Designing a nanobody against the MinC C-terminal domain

The target is a Campylobacterales protein annotated as containing the C-terminal domain of the septum formation inhibitor MinC.

Target sequence: MKVKQYSVKVFEINIESQSSFLTFMDKNIIMLKHYLIYLRGEITPAIEEYLNKNDITYTTRLSLSDTKHQDLVLKQSDLKIIDEIVRSGQDIKVASDLLILNRVNSGAKLQVEGNLIITGVVDGMIFCNGDFMLVKTSSKAMIVFNGVEIDGSLLQNKFNKIIFNGDEIIVTPIAKEPKWA

Starting nanobody, numbered sequentially along the chain: QVQLVESGGGLVQAGGSLRLSCAASGRTFNVFAMGWFRQAPGKEREIVGAIRNGVDKTYYADSVRGRVTISRDYAQNTVYLQMNSLKPEDTAVYYCAAMLRRPKYDTYSEEEFNYWGQGTQVTVSS

The predicted pose of the binder on its target:
């Protein structure tokens, strides 16, 4: 018998209704596949089918320590959503995961501790310390991912999935462009 | 090619406060994290805390949690360690360090830090 111990990031989701849960999951599925999902509330057959169909790693049983551990655990990470253009001169700092549903203009700066998805074209500067990014950049963009500047010429004209796997940074173009808007 | 210079050490009475500064030169704000370590006489060097580049996410060792704060001034290229409610056991040489890239296991182990300052002495009298 072999035993390994390691730590993972967890999304805790309180299911208030089937429809709100499925809507949330549909909007965030790409990001959520990289986490262990802790589900609280009623898991309906439709929810269970969705989770199995999409190979979501989840648990309903997670034992947390007492109040002392709550003080040591940072605030539950939330997903921040920006549904507007990030304009020149803005310096956006986010401690959580970030989803931007628009473009990032030249002269804008993003500083993200979590994972980052941007559906529009990035012309500005990105500093991201998450496990992955999904971005499409122009030649104007500057990206620093986990302390490493990514050569913009490797990213041009395509959406790229950029992953830190614990050892290296892997840049993979998406073979079929997503239809965001 | 990062150079780190600590300052602000000295003698302080128990219960007092002290702010240490770490002036950085070179490409310091393209690093993954900055850390503060300390080494008391006859003991192993230990982490005090760290701050990640960007949103300034912080980590503090249990022995100092609630008594210290790490912050950055990007314009002056400086990292600070504010220490409050100082105790005689906080007496040590304090070191600033830089971590160039994210470590495999997201740890702040001493071996993951690439550049080190020369240290500044903090002495807490009873």
């Amino acid at each position: 018998m072999k035993v390994k111990q390691y730590s993972v990031k967890v999304f805790e989701i309180n299911i208030e209704s089937q429809s709100s849960f499925l809507t949330f999951m549909d909007k965030n599925i790409i990001m959520l596949k990289h986490y262990l999902i802790y589900l609280r509330g009623e898991i309906t057959p439709a929810i269970e089918e969705y989770l199995n169909k999409n190979d979501i790693t989840y648990t309903t049983r997670l034992s947390l320590s007492d109040t002392k551990h709550q003080d040591l655990v940072l605030k539950q990470s939330d997903l921040k959503i920006i549904d507007e253009i990030v304009r020149s001169g803005q310096d956006i700092k986010v401690a959580s995961d970030l989803l931007i549903l628009n473009r990032v203009n030249s002269g804008a700066k993003l500083q993200v501790e979590g994972n980052l998805i941007i559906t529009g074209v990035v012309d500005g500067m990105i500093f991201c310390n998450g496990d992955f990014m999904l971005v499409k950049t122009s030649s104007k963009a500057m990206i620093v991912f986990n302390g490493v500047e990514i050569d913009g010429s490797l990213l041009q004209n395509k959406f790229n999935k950029i992953i830190f796997n614990g050892d290296e940074i892997i840049v993979t173009p998406i073979a079929k462009e997503p239809k965001w808007a | 090619q990062v150079q780190l210079v600590e300052s602000g050490g000295g003698l302080v009475q128990a219960g007092g406060s002290l702010r240490l500064s770490c002036a950085a030169s070179g490409r310091t704000f393209n690093v993954f994290a900055m850390g503060w370590f300390r080494q008391a006489p006859g003991k192993e060097r230990e982490i005090v805390g760290a701050i990640r580049n960007g949103v300034d996410k912080t980590y503090y060792a249990d022995s100092v949690r609630g008594r210290v704060t790490i912050s950055r001034d990007y314009a002056q290229n400086t990292v600070y360690l504010q220490m409050n409610s100082l105790k005689p056991e906080d007496t040590a040489v304090y070191y600033c360090a830089a971590m160039l890239r994210r470590p495999k296991y997201d740890t702040y182990s001493e071996e993951e830090f690439n550049y080190w300052g020369q240290g500044t002495q903090v002495t807490v009298s009873s």

All structures and effects on binding here are a model's predictions, and none has been measured.

Should the binder carry F32I and K104L, its predicted affinity for the target will fall. In the starting design, Phe32 in CDR1 rests against the target's Asn129 and Asn146, while Lys104 in CDR3 lies along the target's Gly166 and Asp167, forming a salt bridge with the latter. Isoleucine lacks the flat ring and leucine lacks the charge. Either loss could matter, and the model cannot place this variant reliably.

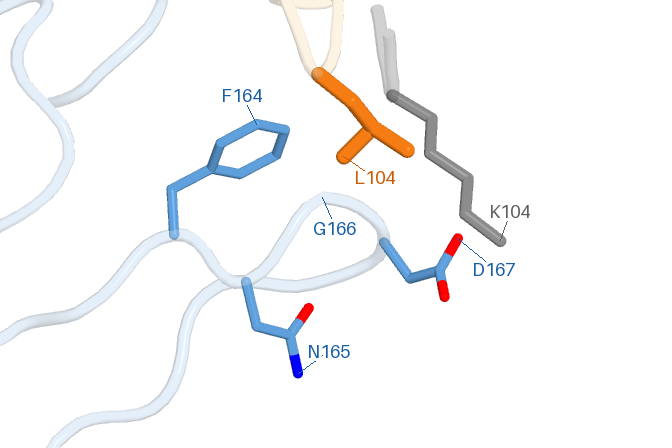
K104L overlaid on the earlier pose near target Gly166 and Asp167, with the old side chain gray, the new one orange and target residues blue. Dashes in these pictures mark polar contacts in a single prediction; the text follows the consensus of the predictions, so the two can differ.

As a result of F32N and V55A, predicted affinity decreases. Val55 in CDR2 sits against the target's Lys93, Ala95, Gln111, Val112 and Glu113. Alanine offers that patch less surface, while asparagine replaces the Phe32 ring with a small polar group. Both plausibly weaken packing, but no dependable pose emerges to show how.

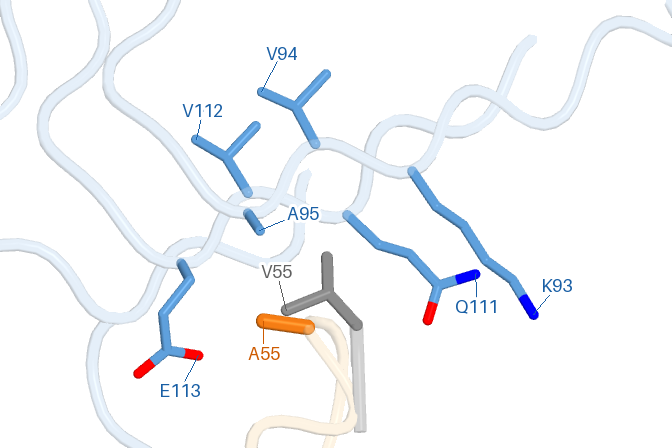
V55A overlaid on the earlier pose near target Lys93, Ala95 and Gln111 to Glu113.

If we introduce V55M and R102N, what we expect to see is looser binding. Arg102 in CDR3 is richly connected to the target: it forms a salt bridge with Asp131, hydrogen bonds to the Gly130 backbone, pairs backbones with Asn146, and leans on Asn146 and Phe164. Asparagine has neither the reach nor the charge to copy all that. Methionine may also fit poorly in place of the compact valine. The pose is uncertain, and the starting sequence remains the working design.

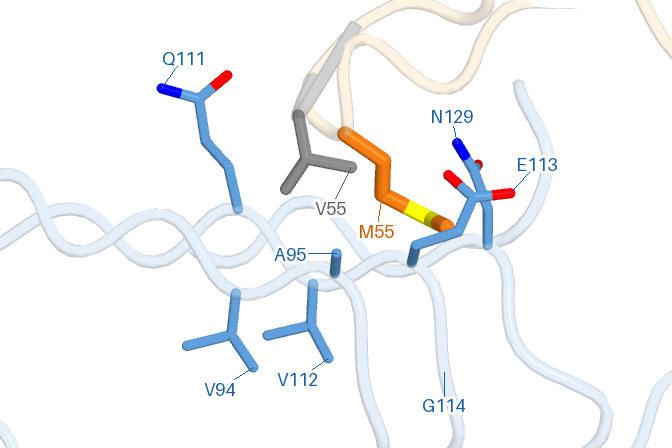
V55M overlaid on the earlier pose near target Ala95, Val112 and Glu113.

Should the binder carry N30S and P103S, its predicted affinity will rise. Neither position does much directly. Residue 30 in CDR1 goes from grazing the target's Phe127 and Gly147 to grazing Val144 and Gly147, and residue 103 brushes the target's Phe164 both before and after. The binder's Arg102, however, gains a hydrogen bond to Asn146. Removing the neighboring proline may let it settle better, though the two changes are not tested separately. Both enter the working design.

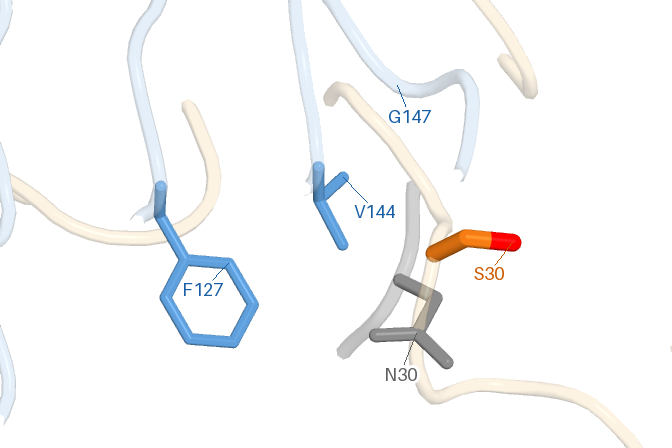
N30S beside target Phe127, Val144 and Gly147.

As a result of F29L and Y105D, predicted affinity decreases sharply. Phe29 in CDR1 lies against the target's Met142, a favorable pairing of aromatic ring and sulfur-containing side chain, and Tyr105 in CDR3 lies against the target's Lys4. This design removes both rings and yields no trustworthy pose, so we cannot divide the cost between them.

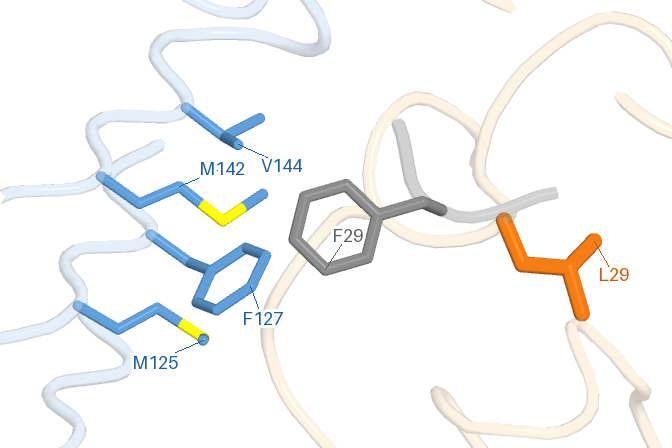
F29L beside target Met125, Phe127, Met142 and Val144.

If we introduce L100V and Y105A, the model expects much looser binding. Leu100 in CDR3 only skims the target's Gly147, while alanine at 105 gives up the tyrosine's surface against Lys4. That lost packing could be responsible, or valine could disturb the loop's shape. With the binding pose unresolved, both remain guesses.

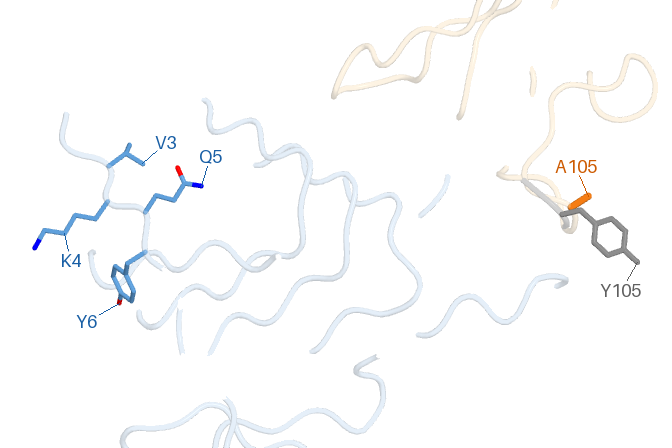
Y105A beside target Val3, Lys4, Gln5 and Tyr6.

Should the binder carry V31T and G54I, its predicted affinity will rise. Residue 31 in CDR1 makes no consistent target contact in either form. In CDR2, Gly54 hardly reaches the target's Lys93 and Gln111, whereas Ile54 nestles against Gln111, Val112, Phe127 and Asn129. Filling this partly hydrophobic patch is the likeliest explanation, although G54I is not tested alone. The pose also shifts: the binder's Asn53 gains a hydrogen bond to Asn129, and Arg102 loses its added one to Asn146. Both changes are kept.

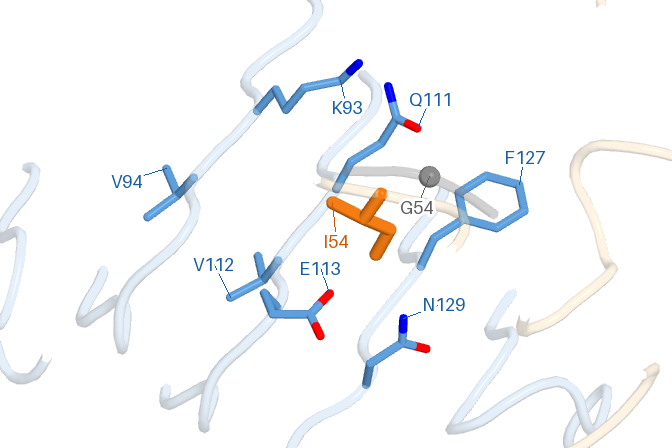
G54I beside target Gln111, Val112, Phe127 and Asn129.

As a result of R52N and S103Q, predicted affinity drops steeply. Arg52 in CDR2 forms a salt bridge with the target's Glu113, which a short, neutral asparagine cannot replace. Glutamine adds bulk where Ser103 just brushes the target's Phe164 and Gly166. The charge loss is a natural suspect, but there is no reliable pose to check.

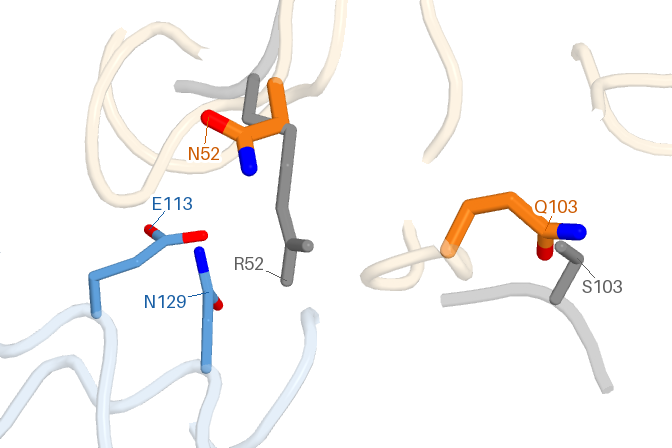
R52N and S103Q overlaid on the earlier pose, with target Glu113 and Asn129 drawn.

If we introduce Y105D alone, what we expect to see is tighter binding. In the current pose, Tyr105 no longer has a steady target contact. Asp105 makes a backbone-to-backbone hydrogen bond with the target's Gly166, while the binder's Lys104 comes away from that glycine. Since the bond uses the main chain, aspartate probably helps through loop positioning. Its earlier failure came alongside F29L and while the tyrosine still touched Lys4, and either difference could explain the reversal. Asp105 joins the working design.

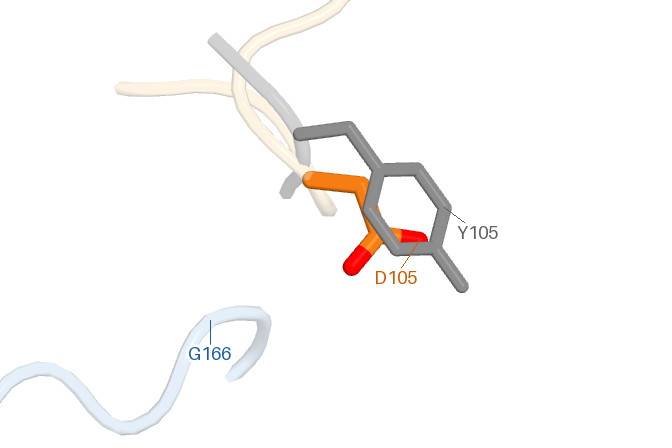
Y105D beside target Gly166.

Should the binder carry R52I and S103G, its predicted affinity will fall. Ile52 makes only glancing contact with the target's Glu113 and Asn129, and the salt bridge is gone. Gly103 keeps the serine's faint contacts with Phe164 and Gly166. Both designs that remove Arg52 fare worse, which suggests Glu113 needs a positive partner, though both also change residue 103.

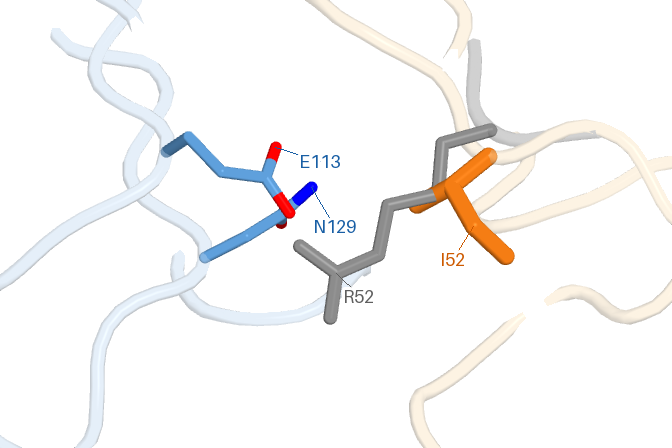
R52I beside target Glu113 and Asn129, with the old binder overlaid on the new pose.

As a result of F32Y and R102W, predicted affinity decreases greatly. In the working design, Arg102 again has its extra hydrogen bond to the target's Asn146, along with its bonds to Gly130 and Asp131. Tryptophan could offer packing against Phe164 but no charge for Asp131. Tyrosine adds a hydroxyl to the ring lying on Asn129 and Asn146, where there may be no room. The model finds no convincing pose.

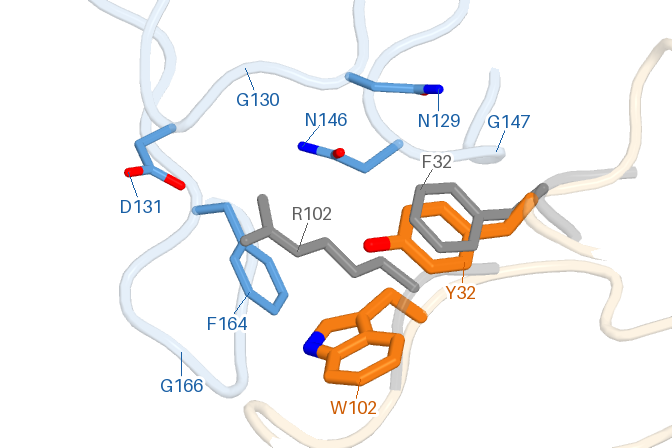
R102W and F32Y overlaid on the earlier pose near target Asn129, Asp131, Asn146 and Phe164.

If we introduce I54H and S103L, the expected result is far looser binding. By now Ile54 also makes a backbone hydrogen bond to the target's Lys93. Histidine is flatter and more polar, so it may suit the Val112 and Phe127 patch poorly, while leucine enlarges the lightly engaged residue 103. The variant cannot be placed with confidence, and either change may contribute.

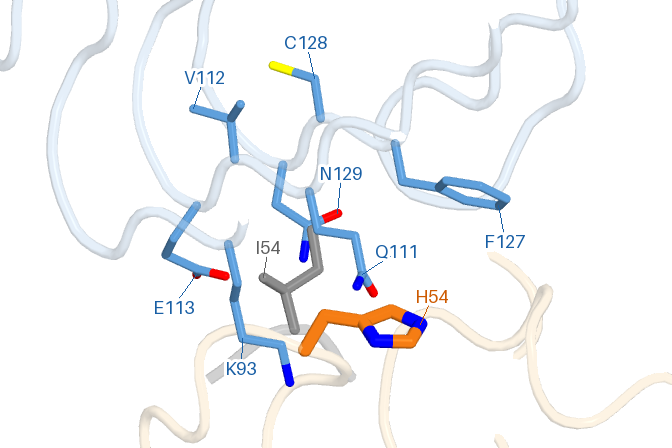
I54H overlaid on the earlier pose near target Lys93, Val112, Phe127 and Asn129.

Should the binder carry I54K, its predicted affinity will fall a long way. This single change is enough to leave the pose undetermined. Lysine would put a positive charge on a partly hydrophobic surface close to the target's own Lys93. Together with the glycine and histidine results, this suggests that position 54 favors nonpolar bulk.

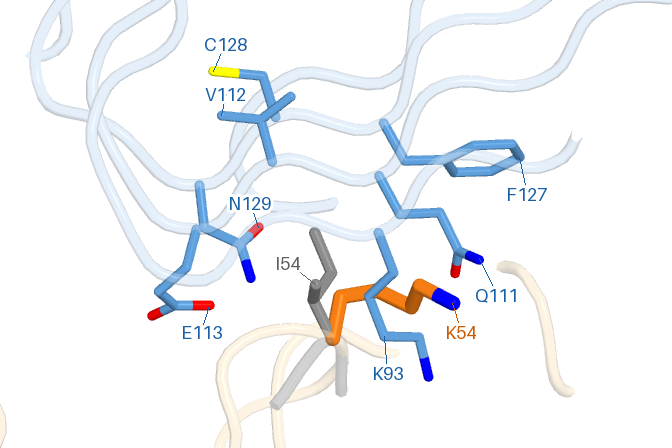
I54K overlaid on the earlier pose near target Lys93, Val112, Phe127 and Asn129.

As a result of F32L, predicted affinity decreases markedly. Leu32 still lies against the target's Asn129 and Asn146, so its own contacts do not explain the loss. However, the binder's Phe29 loses its contact with Met142. The Phe32 ring may therefore help hold CDR1 in position, which would fit the losses in the designs carrying isoleucine, asparagine or tyrosine here.

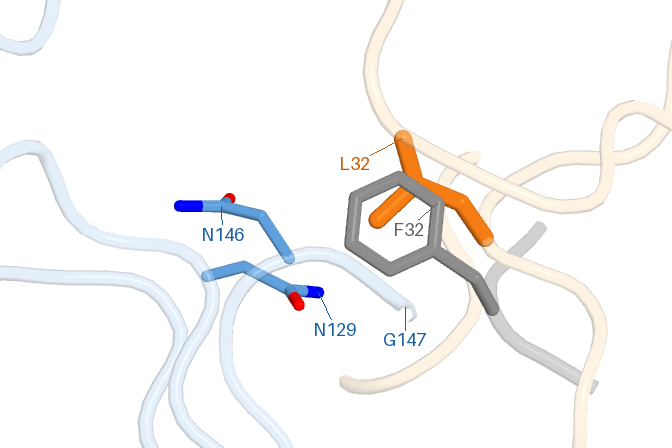
F32L beside target Asn129, Asn146 and Gly147.

If we introduce V55G and D105Y, we expect much looser binding. Val55 now sits against the target's Ala95 and Glu113, which glycine scarcely reaches, and the neighboring Ile54 loses its backbone bond to Lys93. Restoring Tyr105 removes the backbone bond to the target's Gly166, although the binder's Lys104 returns to that glycine. Undoing a helpful change probably accounts for part of the loss, and a more flexible CDR2 may add to it.

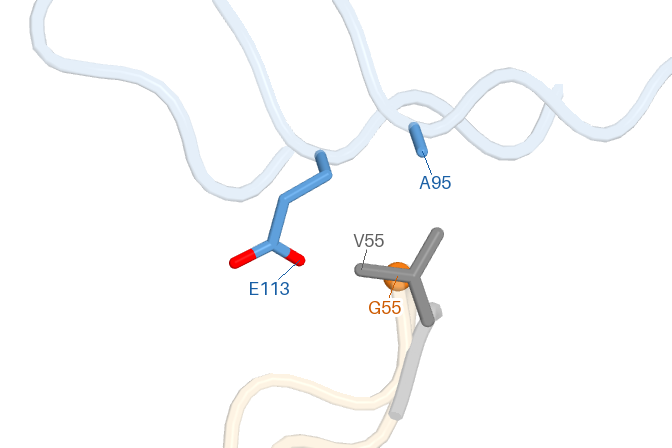
V55G beside target Ala95 and Glu113, with the old binder overlaid on the new pose.

The best design overall carries N30S, V31T, G54I, P103S and Y105D. It is predicted to bind far better than the start, with a confidently modelled interface.

Final sequence: QVQLVESGGGLVQAGGSLRLSCAASGRTFSTFAMGWFRQAPGKEREIVGAIRNIVDKTYYADSVRGRVTISRDYAQNTVYLQMNSLKPEDTAVYYCAAMLRRSKDDTYSEEEFNYWGQGTQVTVSS

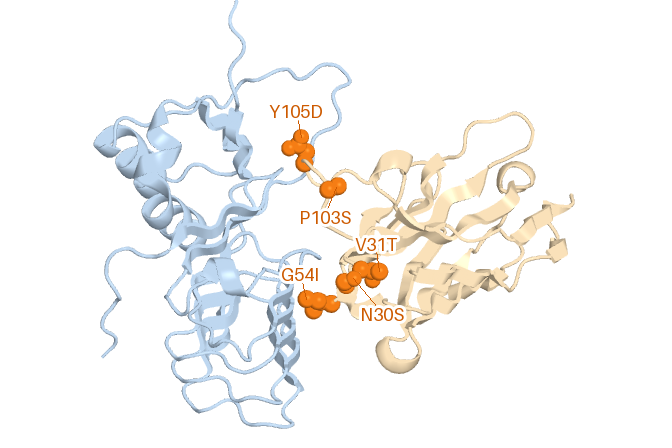
The whole final complex, with the target pale blue, the binder pale orange and side chains that differ from the start as orange spheres.

Against this target, the predictions favor a hydrophobic side chain such as isoleucine at binder position 54, covering the target's Val112 and Phe127, with a compact valine at 55 and Asn53 bonding to Asn129. They favor arginines at 52 and 102 to meet the target's Glu113 and Asp131, and phenylalanines at 29 and 32 to lie on Met142 and on Asn129 and Asn146. In CDR3, the preferred design also has a small serine at 103, Arg101 against Val148, Lys104 against Asp167, and Asp105 pairing its backbone with Gly166.

The clearest things to avoid, each isolated by a single change, are lysine at 54, leucine at 32 and, in the final pose, tyrosine at 105. Paired changes give less certain warnings against removing either key arginine, resizing Val55, replacing Phe29 or putting a bulky residue at 103.